The surface that this antibody Fv covers on the DUF7213 domain-containing protein of Terapinvirus is a helix with a prominent tryptophan, flanked by loops bearing arginines and an aspartate. Every structure and every verdict on binding here comes from prediction, not measurement.

Target: MSSLEEREKAAYEKLHEVVTELTAIRDEMYPLDSSDEAEVPTCWVLCVGYESMPNGQHPGLDGSVTIFPRDGRQPGWKTSGLLGECLSHMEGERE

Starting design: VH: QVQLVQSGAEVKKPGASVKVSCKAFGYVSLNSAVHWVRQAPGQGLEWVGWIVPANGLKNYAQKFQGRVTMTRDTSISTAYMELSRLRSDDTAVYYCARQIGFFSNEIIWGQGTMVTVSS VL: DIQMTQSPSSVSASVGDRVTIACRASESISIDVNWYQQRPGKAPQLLIYAAALRASGVPSRFSGSGSGTDFTLTINSLQPEDFATYYCQQEDNYPSTFGGGTKLEIK

Modelled complex:
């Protein structure tokens, strides 16, 4: 395994730890009423937007988006479905 | 109840193509992928690929690349799998499967479509 | 491709027995391991997903465990309706692959 691949794996492991901690915090803030079973995070994605530097801009490429799925290799249908569900959730909250 | 109904059995000659349909009755989320799995007679399960109805995103097993095409028509809640340049070792039951909703831990399977490829 | 080596290929057991079926991945994988039950002439049915979570409606006598390369399905207190073939599947790495199956015969 290359040094870069090792660093990438370690970074995804840290992300998993953060997801787990945020889930635990959420559960403390919003305890489940009748459910005694914790919800298990099995699917997540980190989305990052990047903006171009002003003097280095290319026409039509002012920024970019990168997604980091669970473990770097989460199945694409899980990533696609999760993002679709997130958009639906946000749309329902608007009204 | 949610149900997946597949098109009927097909008998084909080598070199032909087959298109199997999978129609959903009842609610299913468009974000839930339709998976295609096949099973040769007396054999185990083999993944063919998947398609997400909401956006058409798809992924095929390498051995089927160039021979399989997965499509969907959301207006009639139907997914399709087309396999071309058929050969005798493509003889199998082809299943579609999908979760009812993205967060559902219930997977619904079609009844299977027998495709027989013989000289 | 990740090969899923499933063992045993068949097993005979009595009602009430505990049966364990193993699946070994050729490379370390994360949590996207599923277990299916397939009765003769029927489509497969999901038993376990994410290595250890029971699908809706699956009796508690079915449990899954494992991580890395070694995964197991355990059936406690085997029942007559558990006669079937069982398959593991990984969805962690492209392409998704199934184990060869374990045929469970009840004495």
């Amino acid at each position: 395994m290359s040094s870069l691949e090792e660093r990438e794996k370690a970074a995804y492991e840290k992300l998993h730890e953060v997801v787990t901690e945020l889930t635990a915090i959420r559960d403390e803030m919003y305890p489940l009423d009748s459910s005694d079973e914790a919800e298990v995070p099995t699917c997540w994605v980190l989305c990052v937007g990047y903006e171009s530097m002003p003097n280095g801009q290319h026409p039509g490429l002012d920024g970019s988006v990168t997604i980091f799925p669970r473990d770097g290799r989460q199945p694409g249908w899980k990533t696609s479905g999760l993002l679709g569900e997130c958009l639906s959730h946000m749309e329902g909250e608007r009204e | 109840q949610v149900q997946l109904v597949q098109s009927g059995a097909e008998v084909k000659k080598p070199g032909a193509s087959v298109k199997v349909s999978c129609k959903a009755f009842g609610y299913v989320s468009l974000n839930s992928a339709v998976h295609w799995v096949r099973q040769a007679p007396g054999q185990g399960l083999e993944w063919v690929g998947w398609i997400v109805p909401a956006n058409g995103l798809k992924n095929y097993a390498q051995k089927f690349q160039g021979r399989v095409t997965m499509t969907r028509d959301t207006s009639i809640s139907t997914a399709y799998m087309e396999l071309s340049r058929l050969r005798s070792d493509d003889t199998a039951v082809y299943y579609c499967a999908r979760q009812i909703g993205f967060f559902s831990n219930e997977i619904i399977w079609g009844q299977g479509t027998m495709v027989t490829v013989s000289s | 491709d990740i090969q899923m080596t499933q063992s045993p290929s068949s097993v005979s057991a009595s009602v009430g027995d505990r049966v364990t079926i193993a699946c070994r991945a050729s490379e370390s994988i994360s949590i996207d391991v599923n277990w299916y039950q397939q009765r003769p002439g029927k489509a497969p049915q999901l038993l376990i997903y994410a290595a250890a979570l029971r699908a809706s409606g699956v009796p508690s006598r079915f449990s899954g465990s494992g991580s890395g390369t070694d995964f197991t399905l355990t059936i406690n207190s085997l029942q007559p309706e558990d006669f079937a073939t069982y398959y593991c599947q990984q969805e962690d790495n492209y392409p998704s692959t199934f184990g060869g199956g374990t045929k469970l015969e009840i004495k």

Binder residues carry H: (heavy) or L: (light), target residues have no prefix, and each chain is numbered sequentially. Each variant is built on and compared with the parent, the best design so far, which only an improvement replaces.

## Variant 1

H:A33 and H:V52 both rest against W77. What does enlarging them with H:A33M + H:V52L do?

Result: Predicted affinity is far lower. No reliable bound arrangement emerges, so crowding around W77 is only an inference.

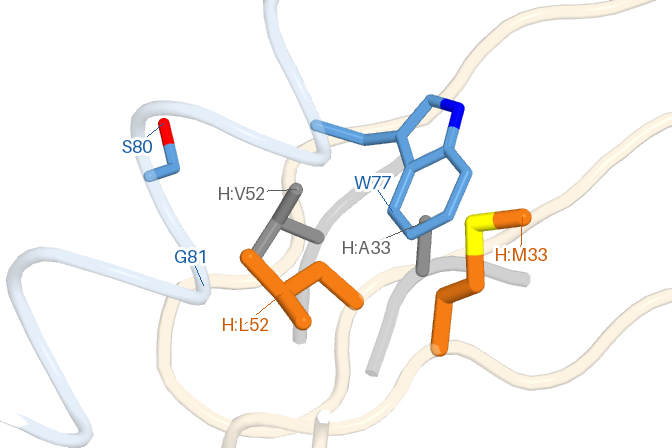
H:A33M + H:V52L beside W77, S80 and G81, with old side chains gray, new ones orange and target residues blue. Dashes in these pictures mark polar contacts in a single prediction; only those that persist from model to model count as bonds in the text.

## Variant 2

L:N93 only grazes R73. Does L:N93T matter?

Result: Predicted binding is essentially unchanged. Threonine is just as peripheral, although L:D92 loses its salt bridge to R70.

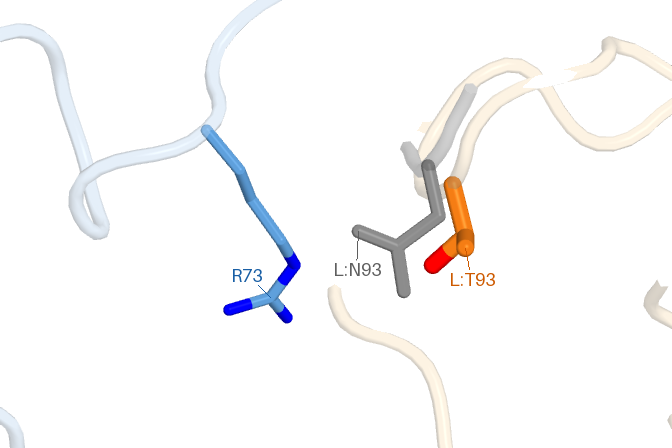
L:N93T near R73.

## Variant 3

H:Q99 brushes W77. How does the hydrophobic substitution H:Q99L fare?

Result: The calculation has no real preference. Leucine does settle against W77, but the added contact brings no evident benefit.

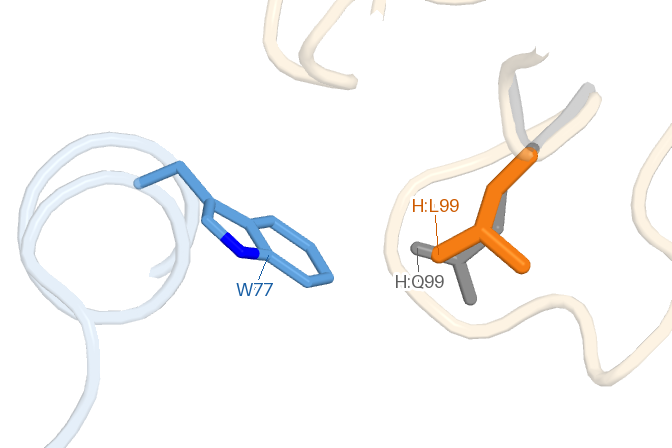
H:Q99L beside W77.

## Variant 4

H:N31 lies against G81 and G84 and hydrogen-bonds to E85, while H:A33 meets W77. What follows from H:N31H + H:A33M?

Result: The modelled interaction gets much weaker, and the binder cannot be placed with confidence. H:A33M, shared with variant 1, is the suspect, though neither variant isolates it.

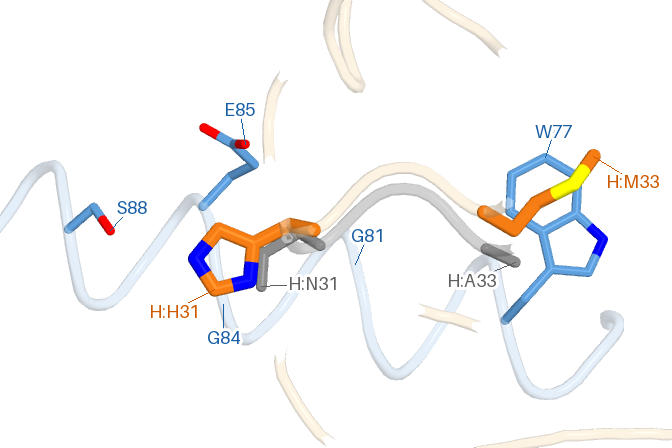
H:N31H + H:A33M with W77, G81, G84 and E85.

## Variant 5

L:I31 contacts T42 and R70, and L:N93 skims R73. What about L:I31F + L:N93T?

Result: Predicted affinity is higher, and this becomes the parent. The phenylalanine keeps both contacts and also reaches H16 and W44. Since L:N93T alone is neutral, the ring's wider reach probably explains the gain.

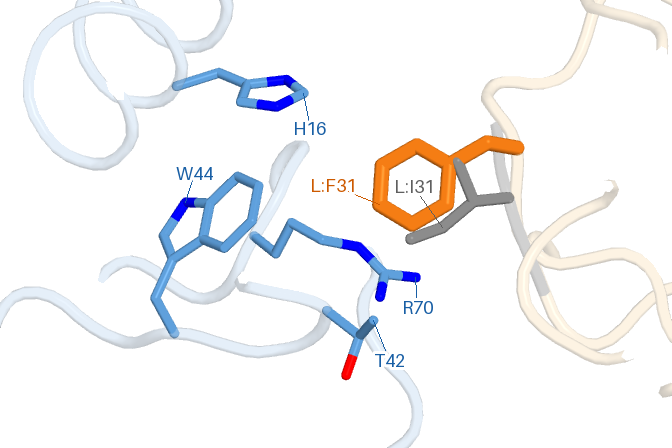
L:I31F among H16, T42, W44 and R70.

## Variant 6

L:Y94 makes no consistent contact with the target. Does L:Y94D change anything?

Result: Predicted binding is improved, and the substitution is kept. Aspartate sits against P75, L:E27 and L:S28 engage R73, and L:D92 regains its bridge to R70. A small acidic residue may suit this arginine-bearing loop.

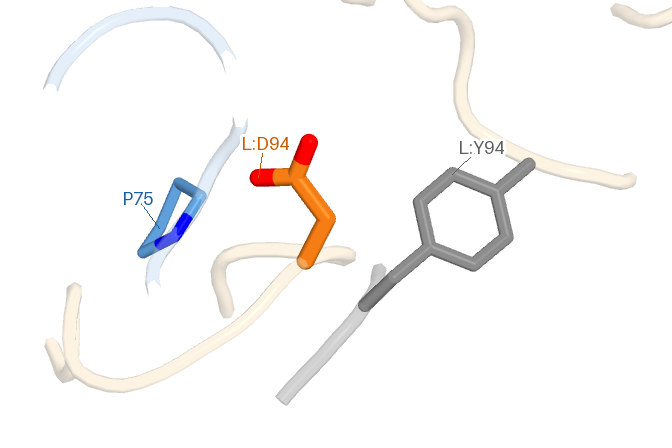
L:Y94D next to P75.

## Variant 7

H:A33 touches W77, and L:S28 has a backbone hydrogen bond with R73. Where does H:A33K + L:S28V lead?

Result: It is strongly disfavored by the calculation, which yields no trustworthy complex. A long side chain at H:33 again seems the likeliest cause, although the valine may contribute.

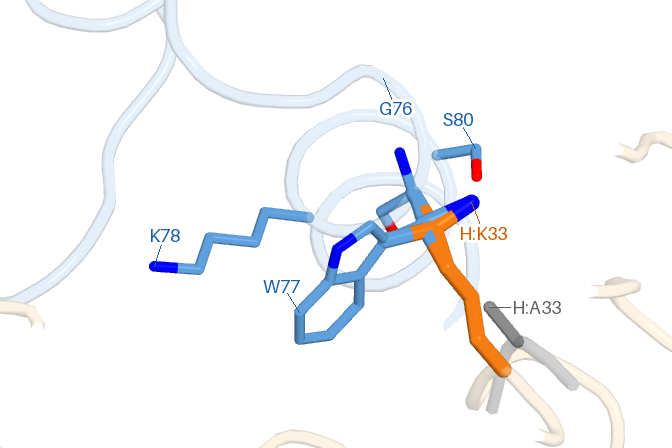
H:A33K with G76, W77, K78 and S80.

## Variant 8

L:S30 hardly reaches R70 and D71. L:D92 forms salt bridges with R70 and R73 but lies near the like-charged D71. What is the effect of L:S30R + L:D92Y?

Result: The modelled interaction gets stronger, giving a new parent. Arginine pairs with E13 and D71 and hydrogen-bonds to H16, despite nearby R70. Tyrosine lies against D71 and R73 and hydrogen-bonds to D71, plausibly relieving repulsion between the acids. L:F31 meanwhile loses W44 and R70. This pair alone cannot apportion the credit.

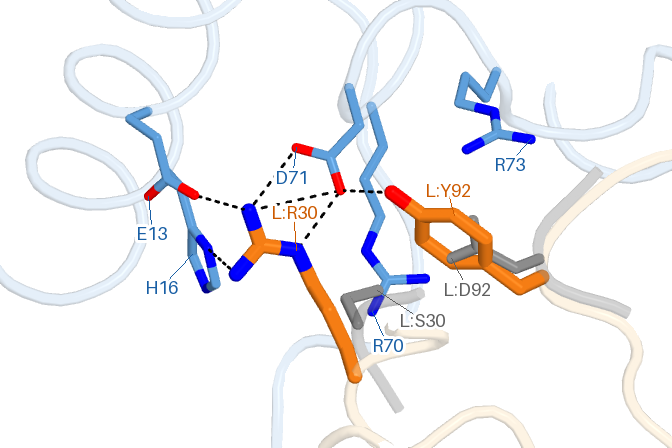
L:S30R + L:D92Y with E13, H16, R70, D71 and R73.

## Variant 9

L:A50 sits at the fringe of T42. What does the larger, polar side chain of L:A50N do?

Result: Predicted affinity stays about level. Asparagine makes the same glancing contact.

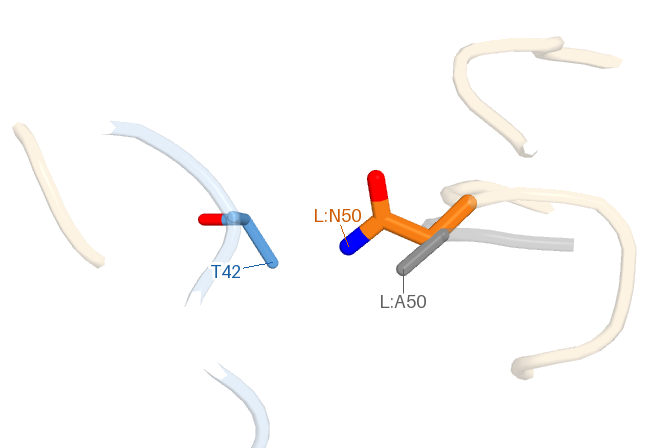
L:A50N near T42.

## Variant 10

L:R30 engages E13, H16 and D71, whereas L:A52 has no lasting partner on the target. How does L:R30S + L:A52S compare?

Result: Predicted binding is about unchanged, so the parent stays. L:S30 hydrogen-bonds to R70, and L:S52 remains uninvolved. The arginine's salt bridges seem dispensable, which points to L:D92Y as the main gain in variant 8.

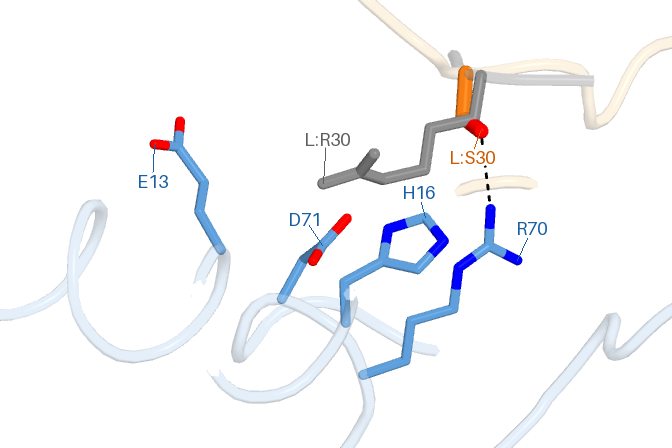
L:R30S with E13, H16, R70 and D71.

## Variant 11

L:D94 rests on P75, a nonpolar neighbour. What happens with L:D94L?

Result: This variant is expected to be a weaker binder. Leucine still touches P75, so contacts do not explain the drop. Aspartate's charge or smaller size may be what counts.

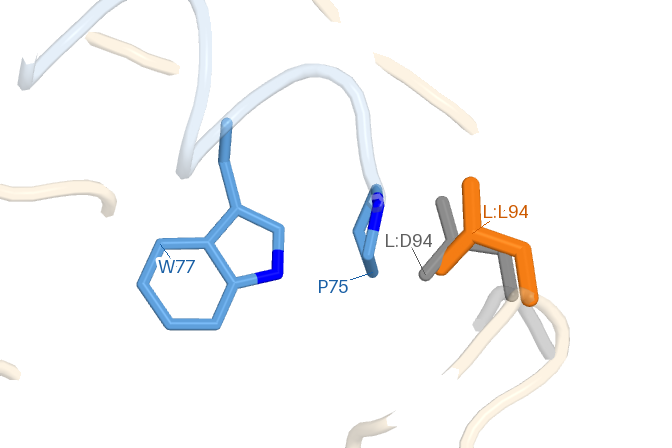
L:D94L beside P75 and W77.

## Variant 12

L:R30 reaches E13, H16 and D71, and L:Y92 meets D71 and R73. What comes of L:R30H + L:Y92D?

Result: Predicted binding is reduced. Histidine touches H16 and hydrogen-bonds to D71, while aspartate recovers its bridges to R70 and R73. Because L:30 tolerates serine, returning an acid beside D71 is the likelier cost.

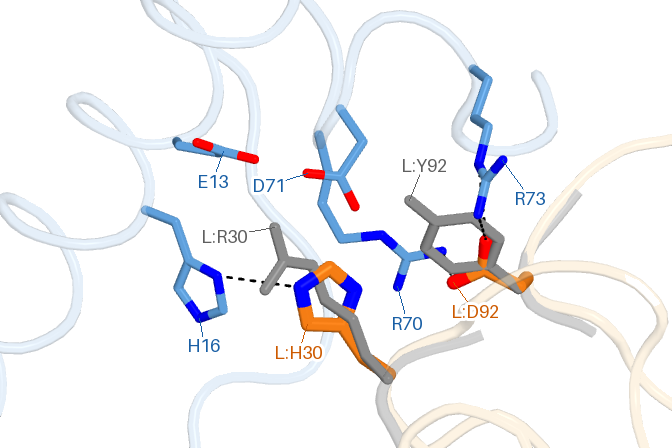
L:R30H + L:Y92D among E13, H16, R70, D71 and R73.

## Variant 13

H:F103 leans on E85, and L:Y92 on D71 and R73. Does H:F103I + L:Y92H shift the balance?

Result: The modelled interaction holds roughly steady, and neither substitution is kept. Isoleucine loses regular contact with the target, suggesting that H:F103 contributes little. Histidine touches D71 and hydrogen-bonds to R73, apparently standing in for tyrosine.

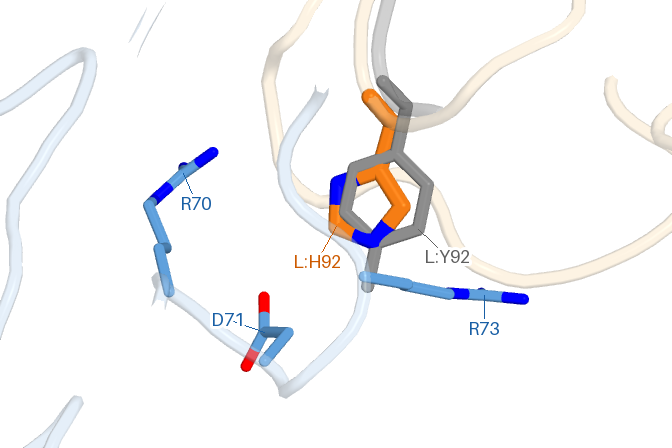
L:Y92H with R70, D71 and R73.

## Variant 14

H:W50 covers G76 and W77, while L:E91 contacts W77 and has a backbone hydrogen bond with K78. How does H:W50L + L:E91W fare?

Result: Predicted affinity is lower. L:W91 preserves both of the glutamate's interactions, but H:L50 keeps only W77. Lost cover over G76 may be responsible, as may the added bulk at L:91.

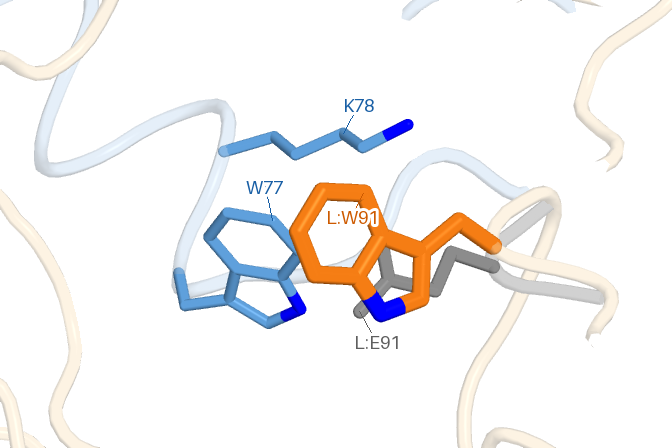
L:E91W beside W77 and K78.

## Variant 15

H:F102 nestles among C43, W77, K78, G81, L82 and E85, and L:D94 adjoins P75. What does H:F102N + L:D94V do?

Result: A much weaker binder is expected. Asparagine retains only G81 and E85, hydrogen-bonding to the latter, and valine still meets P75. Losing the ring's broad packing probably costs most, though variant 11 suggests that removing the aspartate also hurts.

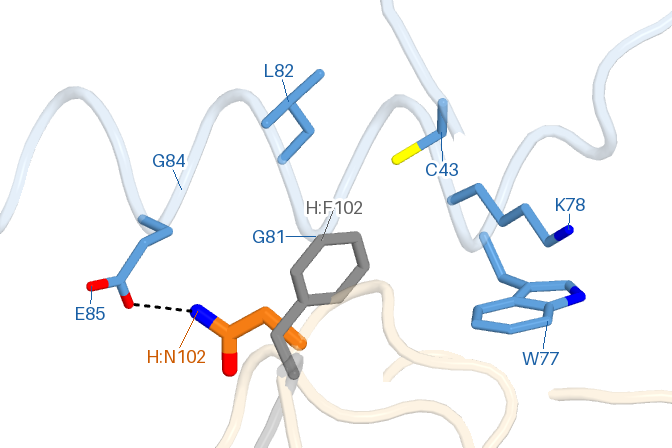
H:F102N with C43, W77, K78, G81, L82 and E85.

## What the target wants

The best design is variant 8, which carries L:S30R + L:I31F + L:D92Y + L:N93T + L:Y94D and has far higher predicted affinity than the start.

Final design: VH: QVQLVQSGAEVKKPGASVKVSCKAFGYVSLNSAVHWVRQAPGQGLEWVGWIVPANGLKNYAQKFQGRVTMTRDTSISTAYMELSRLRSDDTAVYYCARQIGFFSNEIIWGQGTMVTVSS VL: DIQMTQSPSSVSASVGDRVTIACRASESIRFDVNWYQQRPGKAPQLLIYAAALRASGVPSRFSGSGSGTDFTLTINSLQPEDFATYYCQQEYTDPSTFGGGTKLEIK

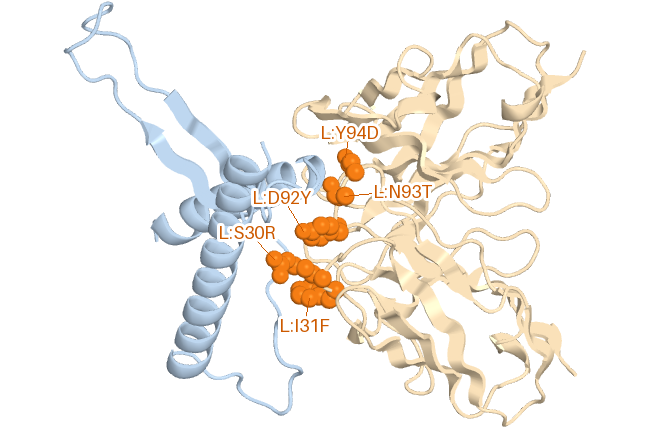
The final complex, with the target pale blue, the binder pale orange and side chains that differ from the start as orange spheres.

On the helix, the predictions favor keeping a small H:A33 and a broad H:W50 against W77, with the aromatic H:F102 over G81 and L82, although this evidence comes from paired substitutions. Along the loops, they favor phenylalanine at L:31 near T42, an uncharged hydrogen-bonding ring at L:92 against D71 and R73, and aspartate at L:94 by P75. Positions L:30, L:50, L:52, L:93, H:99 and H:103 appear more forgiving.

The calculations argue against long side chains at H:33, a small polar residue at H:102, an acid at L:92, and leucine or tyrosine at L:94.